User: The target is the bacterial ribonuclease VapC.

Target sequence: MRFVLDAWAILALLQKEEPAASRVKELMEGAEEGKADLFISIINLGEVYYRIGKVKGEREAENTLDEIRRLPLNIVPAAEEAVFAAARFKMRYAISYADAFAAATAEDLNAVLVSGDPELKQLEDRIRIEKLRRE

Starting binder: NDYGGPSFPERLEKNEFYNLLRRFMARIRARKGPLTPRESFRYFIRFFDRFDPDLPDSAFDDDD

In silico complex, binder last:
């Protein structure tokens, strides 16, 4: 089964925000065992980078990115088709452009979008969403 | 704000798990050198599973 993670999911994992973090960890364990395929758009990974960088500085953002690249997670490039697929989501839904990339990536891969971002609820009739929760 | 991790810069700054995880992984790399993806993931999972907010230093034990 294919899962797309966004920046919300990655940051929840890195901060151990439960129960979301344990669910993301479980998905990654399944991917390491070959039982699942996990993906993140490079755009959403870039969001993780800048959010860390704004708080901890660029060197820490670079170091954390290096660690994320070692997770059992496939990084999806933002090719032209992905850009316009995301743009079409942005045209129809009141979501950020980064969220539009996550949604478009999930649709293209026929994957479940895994996130706790409440804005993504708008998309439930179009893509499969697994909602992550925090306490 | 209850919307999610990306909305909370100040939470990340003071997040004990994140800060200790970063120190742990840096310490492992300093001692063992570059890690393969599988090794890195194993150390991450071990730290994640061992982390106890009441005894955070216990997760630093990389004994062997």
């Amino acid at each position: 089964m294919r899962f797309v993670l966004d920046a919300w999911a990655i940051l929840a994992l890195l901060q151990k925000e439960e129960p979301a973090a344990s669910r993301v960890k479980e998905l990654m364990e399944g991917a390491e065992e070959g039982k699942a395929d996990l993906f993140i758009s490079i755009i959403n990974l870039g969001e993780v980078y800048y959010r860390i960088g704004k708080v901890k500085g660029e060197r820490e953002a670079e170091n954390t990115l290096d660690e994320i690249r070692r997770l059992p997670l496939n990084i999806v490039p933002a090719a032209e088709e992905a850009v316009f697929a995301a743009a079409r989501f942005k045209m129809r839904y009141a979501i950020s452009y980064a969220d539009a990339f996550a949604a478009a990536t999930a649709e293209d891969l026929n994957a479940v979008l895994v996130s706790g971002d409440p804005e993504l609820k708008q998309l439930e009739d179009r893509i499969r969403i697994e909602k992550l929760r925090r306490e | 704000n209850d919307y999610g991790g990306p909305s909370f810069p100040e939470r990340l700054e003071k997040n004990e798990f994140y800060n200790l995880l970063r120190r742990f992984m840096a310490r492992i790399r300093a001692r063992k050198g570059p890690l393969t993806p599988r090794e890195s993931f194993r150390y991450f999972i071990r730290f994640f599973d061992r982390f106890d907010p009441d005894l955070p230093d216990s997760a630093f034990d990389d004994d062997d």

All structures and binding outcomes here are computed, not measured.

Does R22M/F24Y confer improved recognition of the target?

Expert: Yes, predicted recognition improves. In binder helix 2, Arg22 forms a salt bridge with target Glu60 and hydrogen bonds to Asn63 and Thr64. Met22 trades these for packing against Asn63, Thr64 and Glu67, while position 24 makes no lasting contact as Phe or Tyr. A flexible nonpolar chain may suit this surface, but neither substitution is isolated. This variant becomes the template.

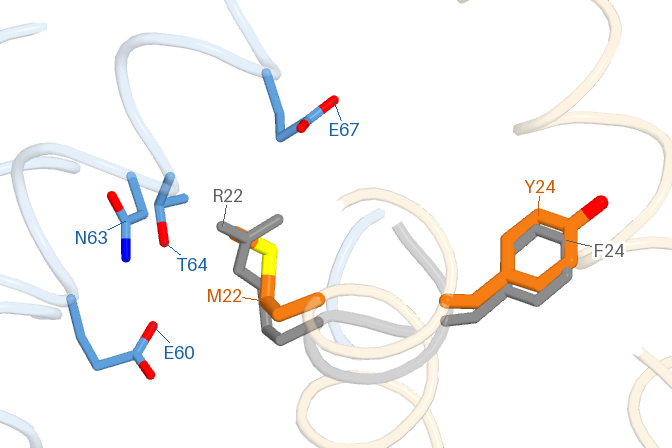
R22M/F24Y with target Glu60, Asn63, Thr64 and Glu67; old side chains are gray, new ones orange and target residues blue. Here and below, any dashes link polar atoms that lie close in one sampled model; the text counts only contacts that most of the models share.

User: Briefly: D2Q and binding?

Expert: No effect is predicted. Neither Asp2 nor Gln2, in the binder's opening loop, holds on to the target, so the charge seems dispensable. The template stays.

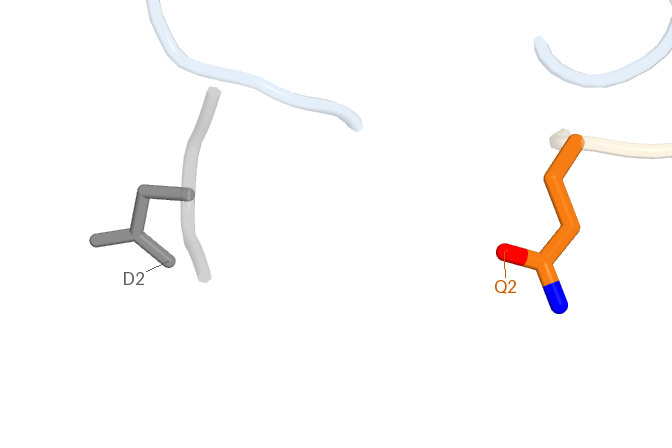
D2Q, with the old binder laid onto the new pose.

User: Is F8K/F48I harmful or helpful?

Expert: Harmful, the predictions say. Binder Phe8 in helix 1 rests against target Trp8 and Leu11, which Lys8 leaves. Phe48 in helix 3 lies among target Leu13, Lys16, Ala21, Ser22 and Lys25, with a backbone hydrogen bond to Lys16; Ile48 keeps only Lys25. Either lost ring could be responsible, and both are retained.

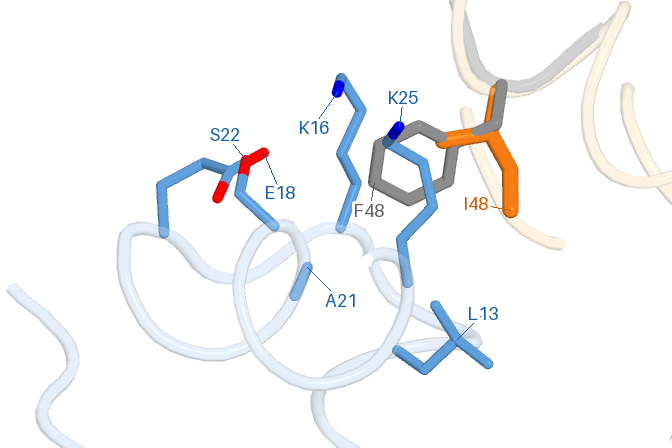
F48I with target Leu13, Lys16, Ala21, Ser22 and Lys25.

User: Does E13R/M25F improve recognition?

Expert: Yes, modelled recognition improves. Binder Glu13 in helix 1 hydrogen-bonds through its backbone to target Lys56, whereas Arg13 lies against Val55. Phe25, like Met25, leans on target Glu67. Binder Pro9 also gains Val55 and Leu12 gains Lys56, so helix 1 may sit more snugly, though the credit cannot be divided. Both substitutions enter the template.

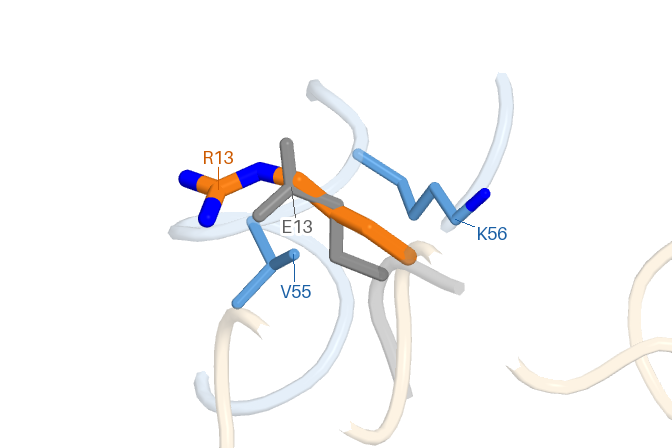
E13R with target Val55 and Lys56.

User: Briefly: A30R and binding?

Expert: No computed effect. Position 30 in binder helix 2 stays clear of the target as Ala or Arg, and losing binder Leu35's backbone hydrogen bond to target Arg70 has no evident cost. Ala30 remains.

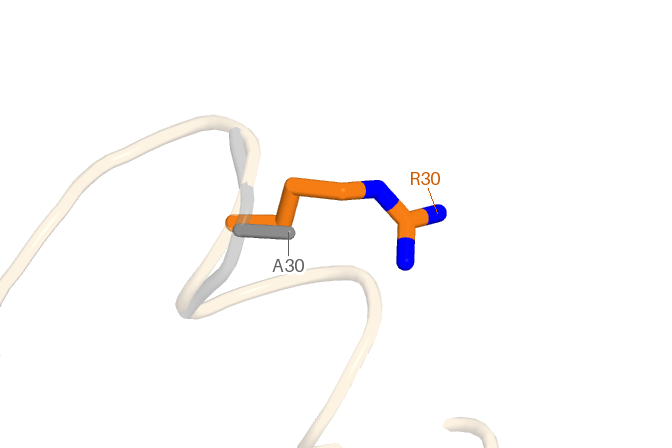
A30R, with no target residue near enough to draw.

User: Is F60Y harmful or helpful?

Expert: Neither, going by the prediction. Binder position 60 in helix 4 is off the interface, so the added hydroxyl finds no target partner. The template keeps Phe60.

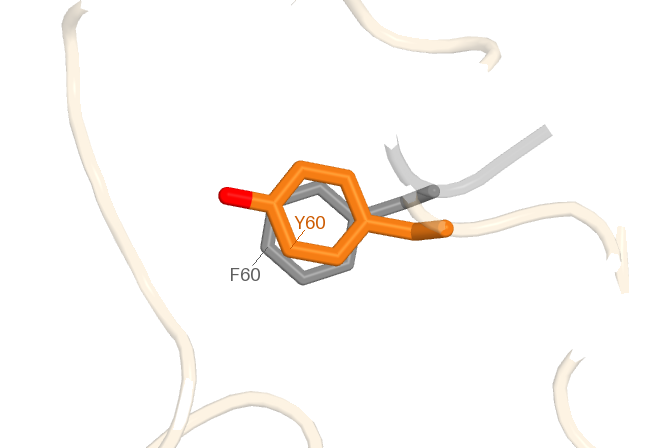
F60Y, with no target residue in range.

User: Does N15V/F48S give better recognition?

Expert: No, predicted recognition worsens sharply, and the binder cannot be placed reliably. In the template, loop residue Asn15 hydrogen-bonds to the backbone of target Gln15, which a valine side chain cannot do. Serine is small and polar, and probably cannot fill the site between target Leu13 and Lys25 that Phe48 occupies. Either could be decisive, and neither is kept.

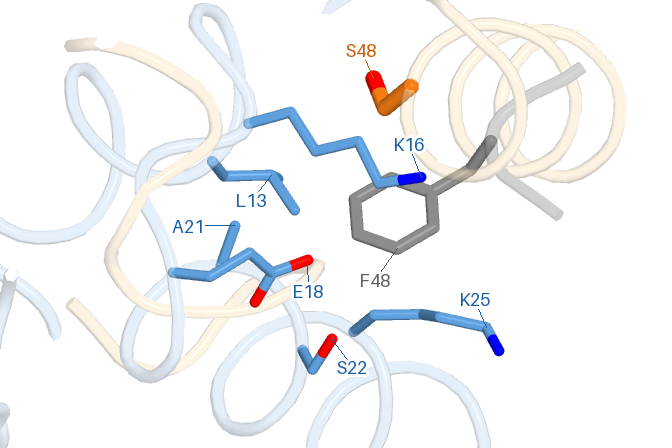
F48S laid onto the earlier pose, with target Leu13, Lys16, Ala21, Ser22 and Lys25.

User: Briefly: R13P and binding?

Expert: It severely impairs predicted binding, leaving no dependable model of the complex. Binder Arg13 touches target Val55, but the earlier Glu13 allows a complex without that contact. The likelier cause is that proline, with its constrained backbone and missing amide hydrogen, distorts helix 1. Arg13 stays.

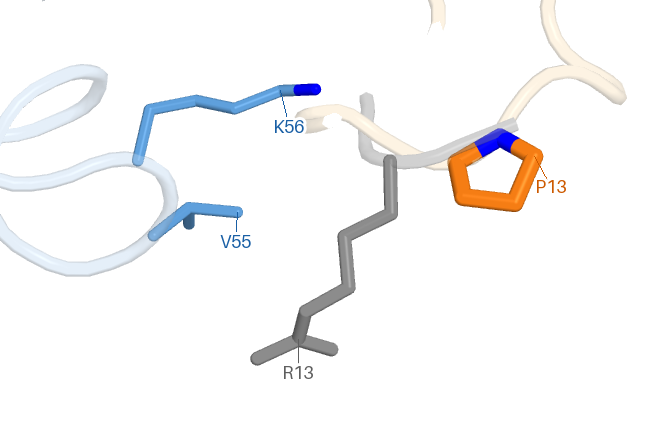
R13P laid onto the earlier pose, with target Val55 and Lys56.

User: Is G4D/M22R harmful or helpful?

Expert: Very harmful in the prediction, with no trustworthy placement. In the template, Gly4 grazes target Arg51 and Met22 lies against Glu60 and Thr64. The starting binder accommodates Arg22, so suspicion falls on Asp4, which may crowd or stiffen the opening loop, but the pair is not separated. The template is unchanged.

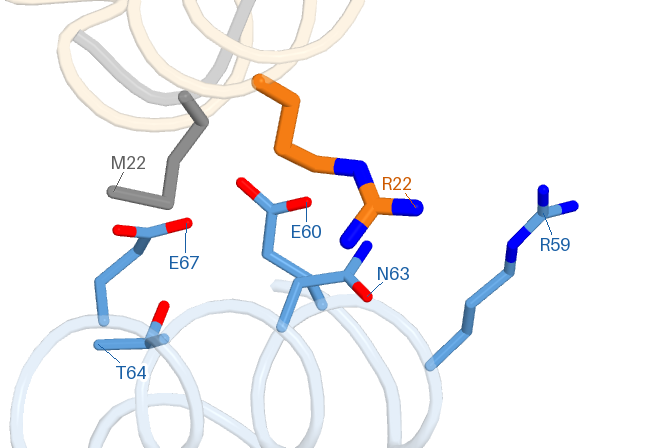
M22R laid onto the earlier pose, with target Glu60, Asn63, Thr64 and Glu67.

User: Does A30R/F60Y confer improved recognition?

Expert: No; computed recognition is unaffected. Both binder positions remain out of contact, and the substitutions are as neutral together as apart. Neither is adopted.

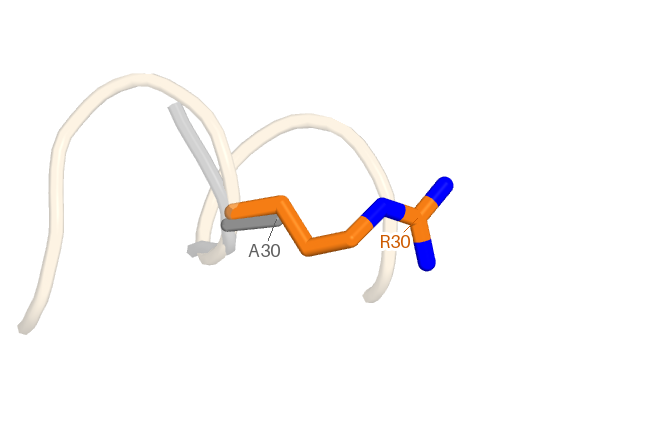
A30R, with no target residue close enough to show.

User: Briefly: Y3V/R29N and binding?

Expert: No effect on expected binding. Binder Tyr3 nestles against target Trp8, Leu11 and Glu17 and hydrogen-bonds to Ala12, Glu17, Arg51 and Arg134; Val3 gives all this up. In helix 2, Asn29 replaces Arg29's salt bridge to target Glu67 with a hydrogen bond. The contacts do not explain why so large a loss is tolerated. The template stays.

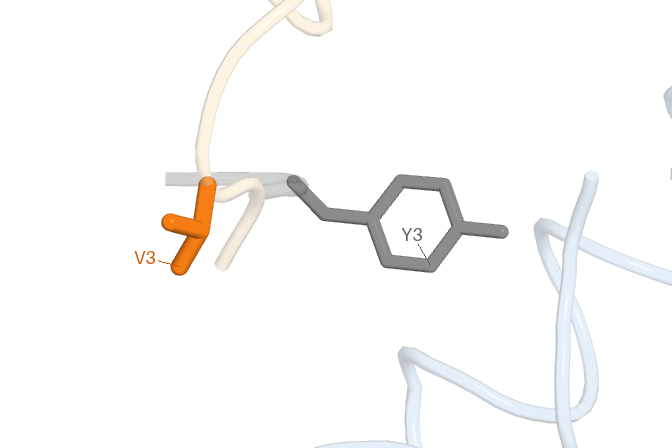
Y3V, with the old binder laid onto the new pose.

User: Is R29K/R38L harmful or helpful?

Expert: Strongly harmful, as modelled, and the binder's position becomes uncertain. In the template, Arg29 pairs with target Glu67 and Arg38, in helix 3, with target Glu32. Lysine keeps the charge while leucine cannot form a salt bridge, which points to R38L without isolating it. Both arginines remain.

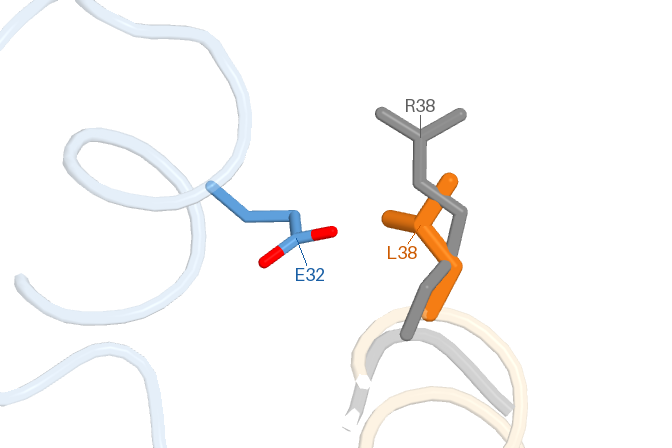
R38L laid onto the earlier pose, with target Glu32.

User: Does F48I alone improve recognition?

Expert: No, predicted recognition worsens. Binder Ile48 again reaches only target Lys25, losing Leu13, Lys16, Ala21 and Ser22. New contacts, including binder Phe44 with target Leu71 and binder Phe51 with Lys16, do not compensate. Being hydrophobic seems insufficient here, and the broad, flat ring probably matters. Phe48 is kept.

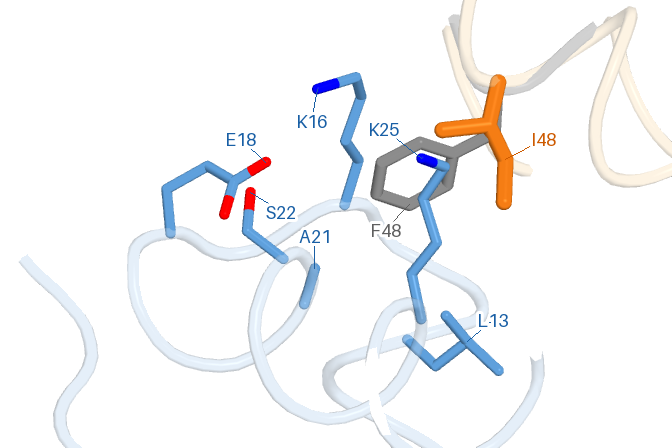
F48I with target Leu13, Lys16, Glu18, Ala21, Ser22 and Lys25.

User: Briefly: L20A and binding?

Expert: It improves predicted binding. Position 20 in binder helix 2 has no lasting target contact either way. Nearby, binder Tyr18 gains target Gln15 and Met22 loses Glu60. The smaller residue may let the helix settle differently, but the contacts offer no clear explanation. Ala20 joins the template.

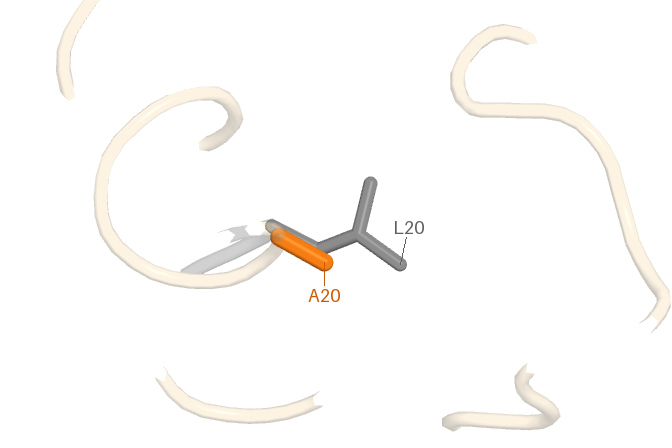
L20A, with no target residue near enough to draw.

User: Is R29A/F44Y harmful or helpful?

Expert: Harmful, by the prediction. Binder Ala29 loses the salt bridge to target Glu67. In helix 3, Tyr44 keeps Phe44's contact with target Leu13 and adds a hydrogen bond to its backbone, while binder Tyr3 loses part of its grip. Since the Asn29 variant holds up, Glu67 may simply need a polar partner, though the new hydroxyl could also fit poorly. Neither substitution is kept.

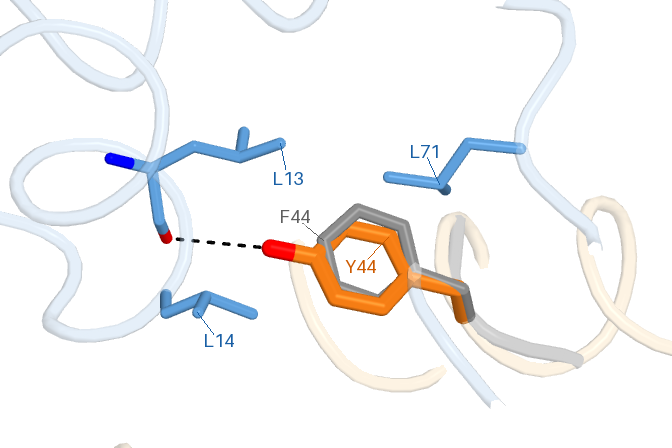
F44Y with target Leu13, Leu14 and Leu71.

User: Does F8W/Y18E confer improved recognition?

Expert: No, modelled recognition worsens greatly. Binder Phe8 now rests on target Arg51 and Val55, whereas the bulkier Trp8 only brushes Arg51. Tyr18 in helix 2 contacts target Leu14, Gln15, Ile52, Lys56 and Glu60, and hydrogen-bonds to Glu60 and Thr64. Glu18 keeps the Thr64 bond and gains a salt bridge to Lys56 but loses the ring's packing. That looks a poor trade, though Trp8 may share the blame. The template stands.

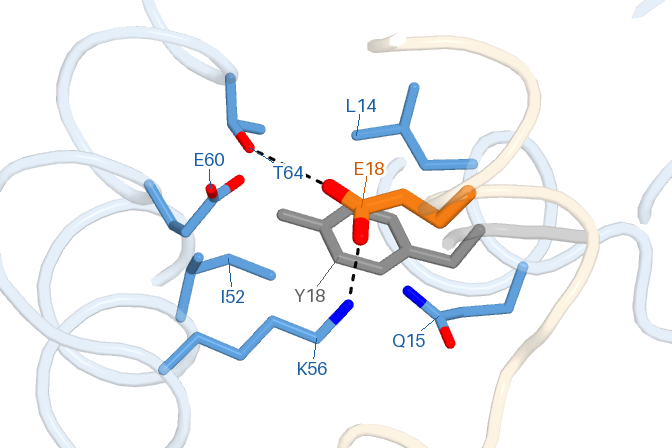
Y18E with target Leu14, Gln15, Ile52, Lys56, Glu60 and Thr64.

User: Which design is best overall?

Expert: The template carrying E13R/L20A/R22M/F24Y/M25F, which is predicted to bind far better than the start and has a confidently modelled interface.

Final binder: NDYGGPSFPERLRKNEFYNALMRYFARIRARKGPLTPRESFRYFIRFFDRFDPDLPDSAFDDDD

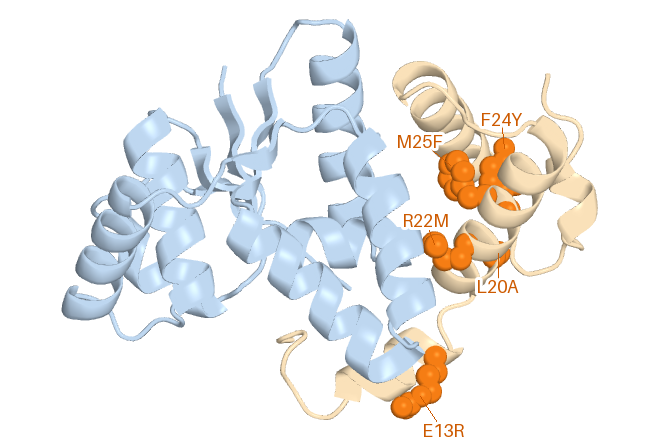
The final complex, with the target pale blue, the binder pale orange and side chains that differ from the start as orange spheres.

User: What does this target want from a binder?

Expert: The predictions favor aromatic packing bordered by polar contacts. The clearest case is binder Phe48, spanning target Leu13, Lys16, Ala21, Ser22 and Lys25. Paired substitutions also support keeping Tyr18 between target Leu14, Ile52 and Lys56, Phe8 near Val55, and Phe44 on Leu13. Binder Leu12, Phe17 and Phe41 add broad nonpolar contact but are untested.

At the polar positions, the predictions favor binder Asn15 for the backbone of target Gln15, Arg38 for Glu32, and a hydrogen-bonding residue at 29 for Glu67, again on paired evidence. They favor a small Ala20, along with Met22/Tyr24 and Arg13/Phe25 as pairs. Binder positions 2, 30 and 60 tolerate the substitutions tried, and Tyr3 seems replaceable despite its contacts.

They disfavor proline at binder position 13 and a smaller side chain at 48 and, less certainly, replacing Gly4, exchanging Tyr18's ring for a charge, or removing the charge at 38.